The target is a Candida protein annotated as a coenzyme Q-binding COQ10 START domain protein, and the sequence here may cover only one domain of it. The site combines a largely hydrophobic helical stretch with nearby loops and strands, and a helical minibinder of 92 residues lies against it.

Target sequence: MPSIQTNIIIQAPPELVRQKFFDYRSYPRWNPFMVSFQKYTNTSDPQLNEGDELQIDLKLKGMNHTSTMYPTILTKTESSLAWKGVLVSDWIFYGIHSFTIEPLDGGTRTLFVQSERFGGLLVYILQLFGVFRKTKESFIEFNEALKDEAEKLAHQC

Starting binder: DSETARKIREDRQFLSILSQLSSELRERQDNTTNALDDLIENGDSSDEDVRDAIRELRDLLDIFRFLTRILRDIIRYVRRRLRREEDILRSQ

A model of the two together, with the target as the first chain:
């Protein structure tokens, strides 16, 4: 039952962070971890909705290979997103990946939280090979890149 | 169809990853076995640190054997699923 939790304080209002975070078509231009991000189902609707399946290309820090996953959105609110990815079957491996965008200091700054909870028997093998440590490092890179993008946007305003 | 073709590609990619993990797990198991054999043959059995190291290596080897069995069962399941998907596609 390993889990990852990371957070970062962004010197920008939550509305600008949400604007950048939910602009998923921009991810290939700035996101070092999720190098491609598309809807796989309901593609005529640009909004992310609960039950939508996504196509996401992931690149872990220190690896030159990408992996494609097709998670299903579990929850979506104005300030949060969570999805579940399954490799073959739940008993083999799954991950529940979550994001929250929280206001700080009366809405002048943002606390961005990215976390994931893992399950299935493959967890034991992945733990041995340090996969979750590398995944956490990649979450941190995501968070830093989002911070840079949102703060740039805030300066343009 | 295109959904079956996607599942085949995913299962083939996953099986390739599992095979790589299996090879790496075997290498660690072999290295642990060699270290344990060396320590038993050449170590001072009256030394508490040597006895502790032997116990730790045996525990680690048990963990590797358990993980090897899990990985083998997962690989077998994925191979069977992949074969069924391939048969479906050929029948179309």
């Amino acid at each position: 039952m390993p889990s990852i939790q990371t957070n970062i304080i962004i010197q920008a209002p939550p509305e600008l962070v949400r604007q950048k975070f939910f602009d998923y078509r921009s991810y290939p231009r700035w996101n070092p971890f999720m190098v491609s991000f598309q809807k796989y189902t309901n593609t005529s609707d640009p909004q992310l909705n609960e039950g939508d399946e996504l196509q996401i290309d992931l690149k872990l820090k220190g690896m030159n290979h990408t992996s494609t996953m097709y998670p299903t959105i579990l929850t979506k609110t104005e300030s949060s997103l969570a999805w579940k990815g399954v490799l073959v079957s739940d008993w083999i491996f799954y991950g529940i990946h979550s994001f929250t965008i929280e206001p700080l200091d009366g809405g002048t700054r943002t606390l961005f939280v990215q976390s994931e909870r893992f399950g299935g028997l493959l967890v034991y093998i992945l733990q041995l090979f340090g996969v979750f440590r590398k995944t956490k490092e990649s979450f941190i890179e995501f968070n830093e890149a989002l911070k840079d993008e949102a703060e740039k946007l805030a300066h343009q305003c | 169809d295109s959904e079956t073709a996607r599942k085949i590609r995913e299962d083939r990619q996953f099986l390739s990853i599992l095979s790589q993990l299996s090879s790496e797990l075997r290498e660690r198991q072999d290295n642990t076995t060699n270290a344990l054999d060396d320590l038993i043959e050449n170590g001072d059995s009256s030394d508490e640190d040597v006895r502790d190291a032997i116990r730790e290596l045996r525990d680690l080897l048990d963990i590797f054997r358990f993980l090897t069995r899990i990985l083998r069962d997962i690989i077998r399941y994925v191979r069977r699923r992949l074969r069924r998907e391939e048969d479906i596609l050929r029948s179309q």

All structures and binding effects here are computed, not measured, and may be mistaken. Each mutant is compared with the parent sequence, meaning the best design so far. Substitutions are always in the binder.

How would you characterise the effect of p.Arg6His on binding?

Prediction: Unfavourable; modelled binding suffers. Arg6, in the binder's first helix, rests against target Tyr40 and Tyr70 and forms a salt bridge with Glu53. Histidine only grazes Tyr70, probably because it is shorter and mostly uncharged.

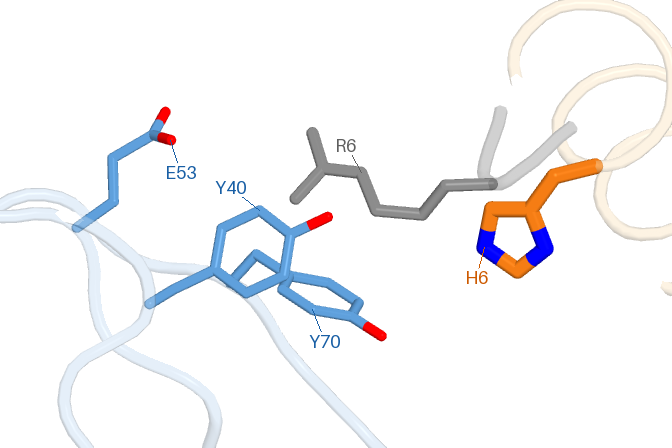
The site of p.Arg6His, with the old side chain gray, the new one orange, and target Tyr40, Glu53 and Tyr70 blue. Here and below, any dashes link polar atoms that lie close in one sampled model; only those that persist from model to model count as bonds in the text.

Were the binder to carry p.Leu71Phe, how would it fare?

Prediction: Likely far worse than the parent sequence. Leu71, in the second helix, meets target Ile125, whereas the mutant has no reliable modelled placement. A rigid ring may be too bulky here.

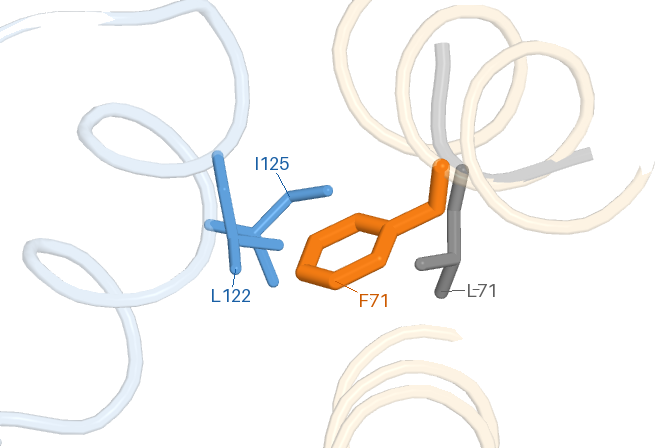
p.Leu71Phe laid onto the parent's pose, with target Leu122 and Ile125.

What does p.Tyr77Ala do to affinity?

Prediction: It sharply lowers expected affinity. Tyr77, in the second helix, covers target Val88, Trp91 and Ile92. With alanine, no convincing complex emerges, suggesting that this hydrophobic patch needs more cover than a methyl group gives.

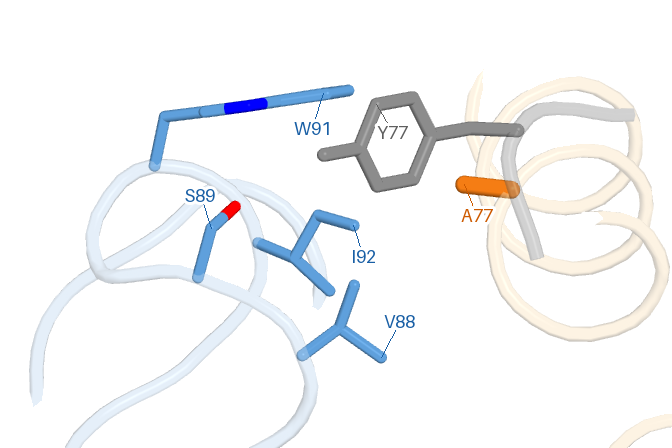
p.Tyr77Ala with target Val88, Ser89, Trp91 and Ile92.

How would you describe the effect of p.Glu10Thr?

Prediction: Favourable; modelled binding improves. Both side chains lean on target Tyr70 from the first helix, so the contacts do not explain the gain, though a small uncharged residue may suit the ring better. Thr10 joins the parent sequence.

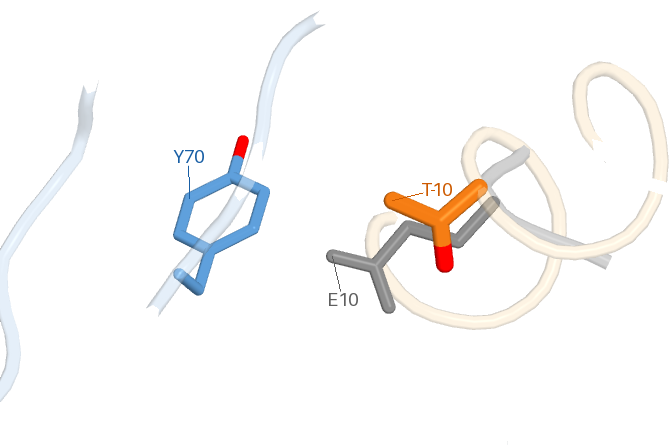
p.Glu10Thr with target Tyr70.

How would a mutant carrying p.Arg6Ala and p.Leu67Glu fare?

Prediction: Likely worse than the parent sequence. Arg6, which now also hydrogen-bonds to target Tyr40, gives way to an alanine that just brushes that ring. In the second helix, Leu67 touches target Tyr124 and Ile125, but glutamate keeps only Ile125. Binder Thr10 also leaves Tyr70. Either the lost salt bridge or a charge beside hydrophobic residues could contribute.

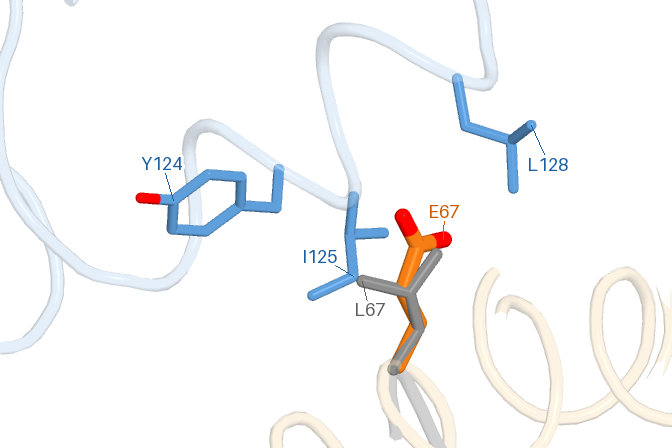
p.Leu67Glu with target Tyr124, Ile125 and Leu128.

What happens to affinity with p.Phe14Ile?

Prediction: Expected affinity falls. From the first helix, Phe14 spans target Leu87, Val88, Ile92 and Leu122, while isoleucine reaches only Leu87 and Val88. Binder Glu3 gains a hydrogen bond to Tyr40, but Arg6 loses its salt bridge, Thr10 loses Tyr70 and Leu67 loses Tyr124. The ring seems to help seat the whole binder.

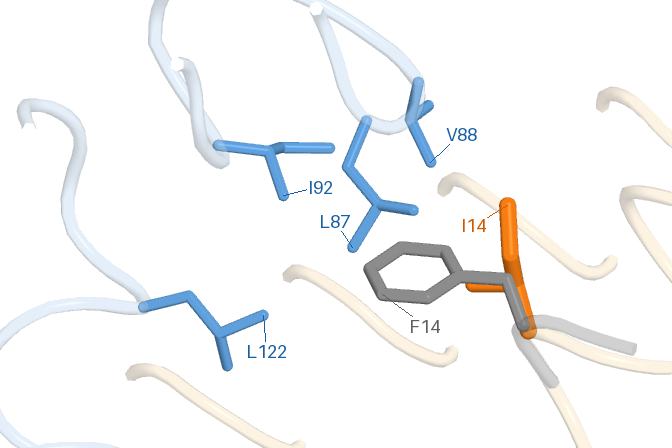
p.Phe14Ile with target Leu87, Val88, Ile92 and Leu122.

How would you characterise p.Leu25Ile together with p.Leu67Ile?

Prediction: Strongly unfavourable; modelled binding suffers greatly. Leu25, in the first helix, skims target Leu128 and Phe129, and Leu67 meets Tyr124 and Ile125. The mutant cannot be placed with confidence. Isoleucine branches close to the backbone and may fit these helices poorly, but neither substitution is tested alone.

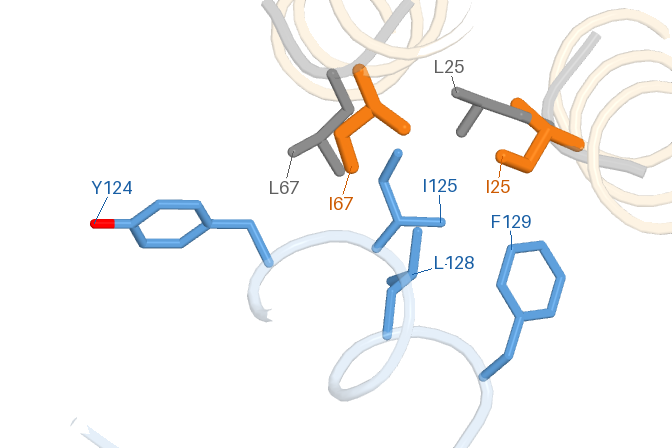
p.Leu67Ile and p.Leu25Ile with target Tyr124, Ile125, Leu128 and Phe129.

Were the binder to carry p.Leu25Ala and p.Ile70Ala, how would it compare?

Prediction: Likely far worse than the parent sequence. Ile70, in the second helix, contacts target Leu121, while Leu25 makes only glancing contact. Trimming both leaves the binder's position uncertain, perhaps through lost hydrophobic bulk at the interface or between its own helices.

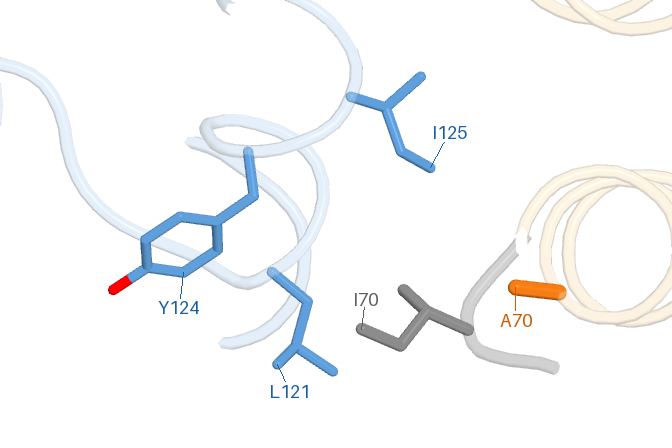
p.Ile70Ala with target Leu121, Tyr124 and Ile125.

What does p.Arg6Ala alone do to affinity?

Prediction: It greatly lowers expected affinity. Alanine cannot reproduce arginine's bonds to target Tyr40 and Glu53 or its reach to Tyr70, and no dependable pose is found. As with histidine, length and positive charge seem to be missed. Why the earlier mutant that also carried p.Leu67Glu suffers less is unclear.

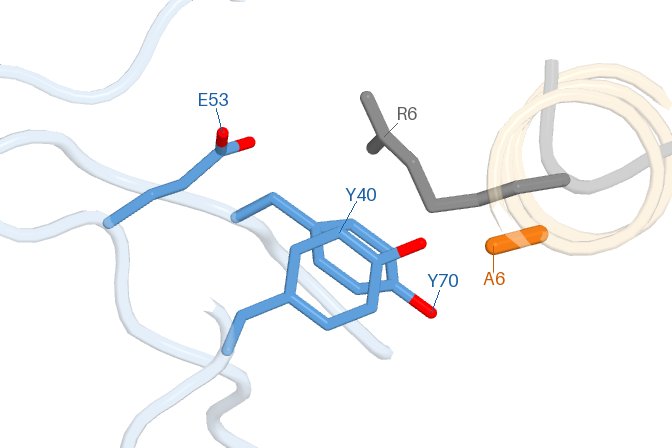
p.Arg6Ala with target Tyr40, Glu53 and Tyr70.

How would you describe the effect of p.Glu24Val?

Prediction: Strongly unfavourable; modelled binding is much poorer. Glu24, in the first helix, lies against target Phe129, and the valine mutant finds no trustworthy placement. A hydrophobic neighbour might seem to suit that ring, but glutamate's flexible, polar side chain may better fit this spot.

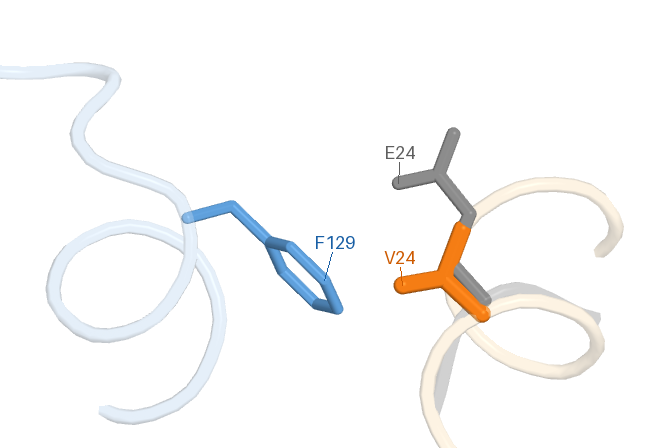
p.Glu24Val laid onto the parent's pose, with target Phe129.

How would a mutant with p.Glu3Met and p.Leu67Phe fare?

Prediction: Likely far worse than the parent sequence. Binder Glu3 grazes target Tyr40, whereas methionine makes no lasting contact. Phe67 keeps Tyr124 and Ile125 and adds Leu128. Binder Gln13 also reaches target Ser67 and hydrogen-bonds to the Thr68 backbone, and Leu25 settles against Phe129. These added contacts leave the decline unexplained.

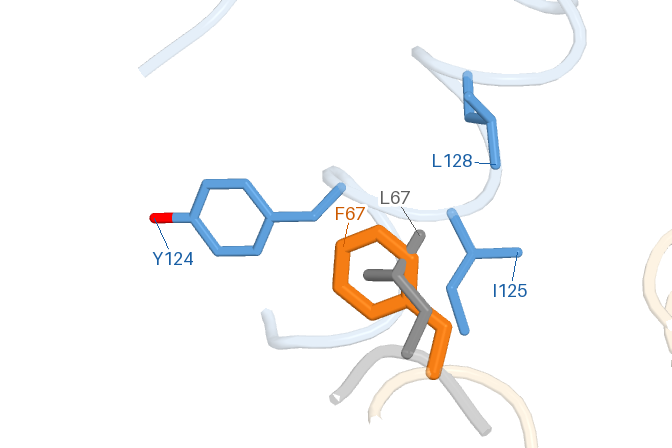
p.Leu67Phe with target Tyr124, Ile125 and Leu128.

What do p.Ser2Arg and p.Phe66Ile do to affinity?

Prediction: They raise expected affinity. At the start of the first helix, Ser2 has no stable target contact, but the longer arginine lies against Tyr40 and hydrogen-bonds to its backbone. Binder position 66 makes no steady contact with either side chain. Arginine offers the visible explanation, though the effects are not separated. Both substitutions enter the parent sequence.

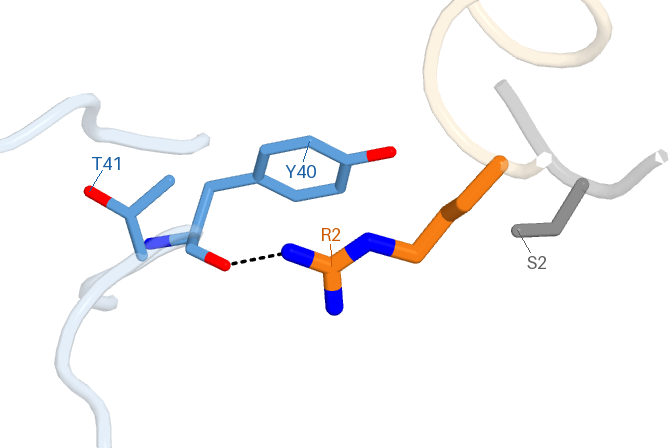
p.Ser2Arg with target Tyr40 and Thr41.

How would you characterise the effect of p.Leu67Asn?

Prediction: Neutral; modelled binding is about the same. Asparagine keeps target Ile125 and trades Tyr124 for Leu128. Binder Leu25 gains Phe129 and Arg28 hydrogen-bonds to the Leu128 backbone, while Ile74 loses Trp91. Gains and losses may balance, and position 67 apparently need not be hydrophobic. The parent sequence keeps leucine.

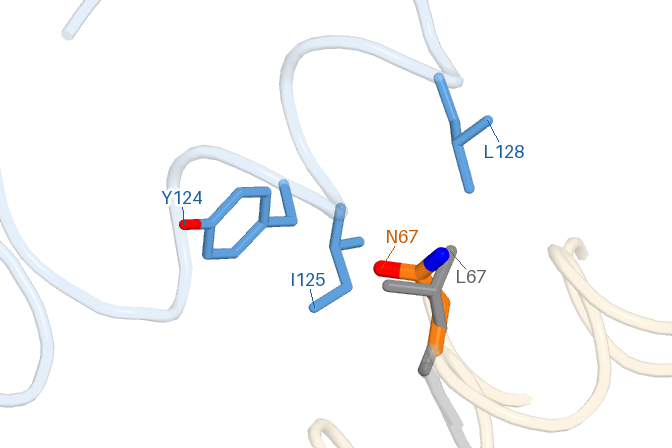
p.Leu67Asn with target Tyr124, Ile125 and Leu128.

Were the binder to carry p.Ile17Tyr and p.Arg28Lys, how would it fare?

Prediction: Likely better than the parent sequence. In the first helix, Ile17 has no consistent contact, whereas tyrosine reaches target Leu126. Lys28 retains arginine's contact with Phe129 and adds Leu128, and binder Ile74 gains Leu121. Fuller coverage of the hydrophobic helix plausibly helps, though neither substitution can take sole credit. Both are carried forward.

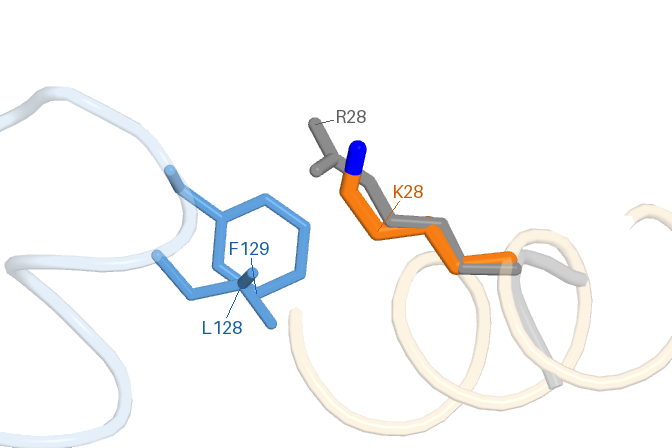
p.Arg28Lys with target Leu128 and Phe129.

What do p.Glu24Leu and p.Leu25Val do to affinity?

Prediction: They sharply lower expected affinity. Leu24 still meets target Phe129, and Val25 touches it more firmly than leucine does. Binder Leu71 gains Ile125, but Leu67 loses Tyr124, Ile70 loses Ile125 and Ile74 loses Leu121. The pair may shift the second helix unfavourably.

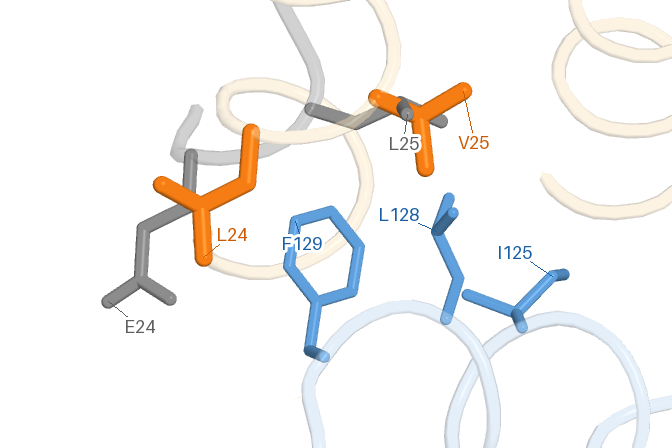
p.Leu25Val and p.Glu24Leu with target Ile125, Leu128 and Phe129.

The best design therefore carries p.Ser2Arg, p.Glu10Thr, p.Ile17Tyr, p.Arg28Lys and p.Phe66Ile. It is predicted to bind far better than the starting binder, with a confidently modelled interface.

Final binder: DRETARKIRTDRQFLSYLSQLSSELREKQDNTTNALDDLIENGDSSDEDVRDAIRELRDLLDIFRILTRILRDIIRYVRRRLRREEDILRSQ

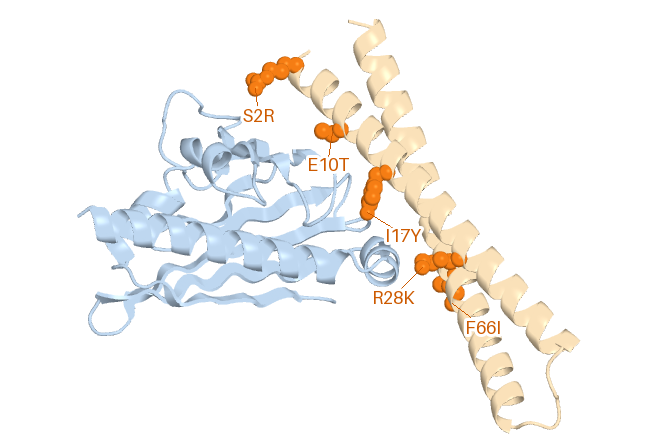
The final complex, with the target pale blue, the binder pale orange, and side chains that differ from the start as orange spheres.

The predictions favour a broad hydrophobic interface with a polar anchor at one end. At the anchor, binder Arg6 pairs with target Glu53 and lies against Tyr40 and Tyr70, flanked by small, uncharged Thr10 and by Arg2. In the middle, aromatic Phe14 and Tyr77 cover the patch around target Val88 and Ile92, alongside Ile74, Val78 and Arg81, which hydrogen-bonds to the Val88 backbone. The target's helical stretch from Leu121 to Phe129 meets mostly hydrophobic side chains, including binder Tyr17, Leu18, Leu21, Phe64 and Ile70, with long, charged Glu24 and Lys28 beside Phe129. Binder position 67 accepts leucine or asparagine.

The predictions argue against shrinking binder positions 6, 14 or 77, placing phenylalanine at 71, or making 24 hydrophobic. Leu25 also seems worth keeping, although its replacements are tested only in pairs.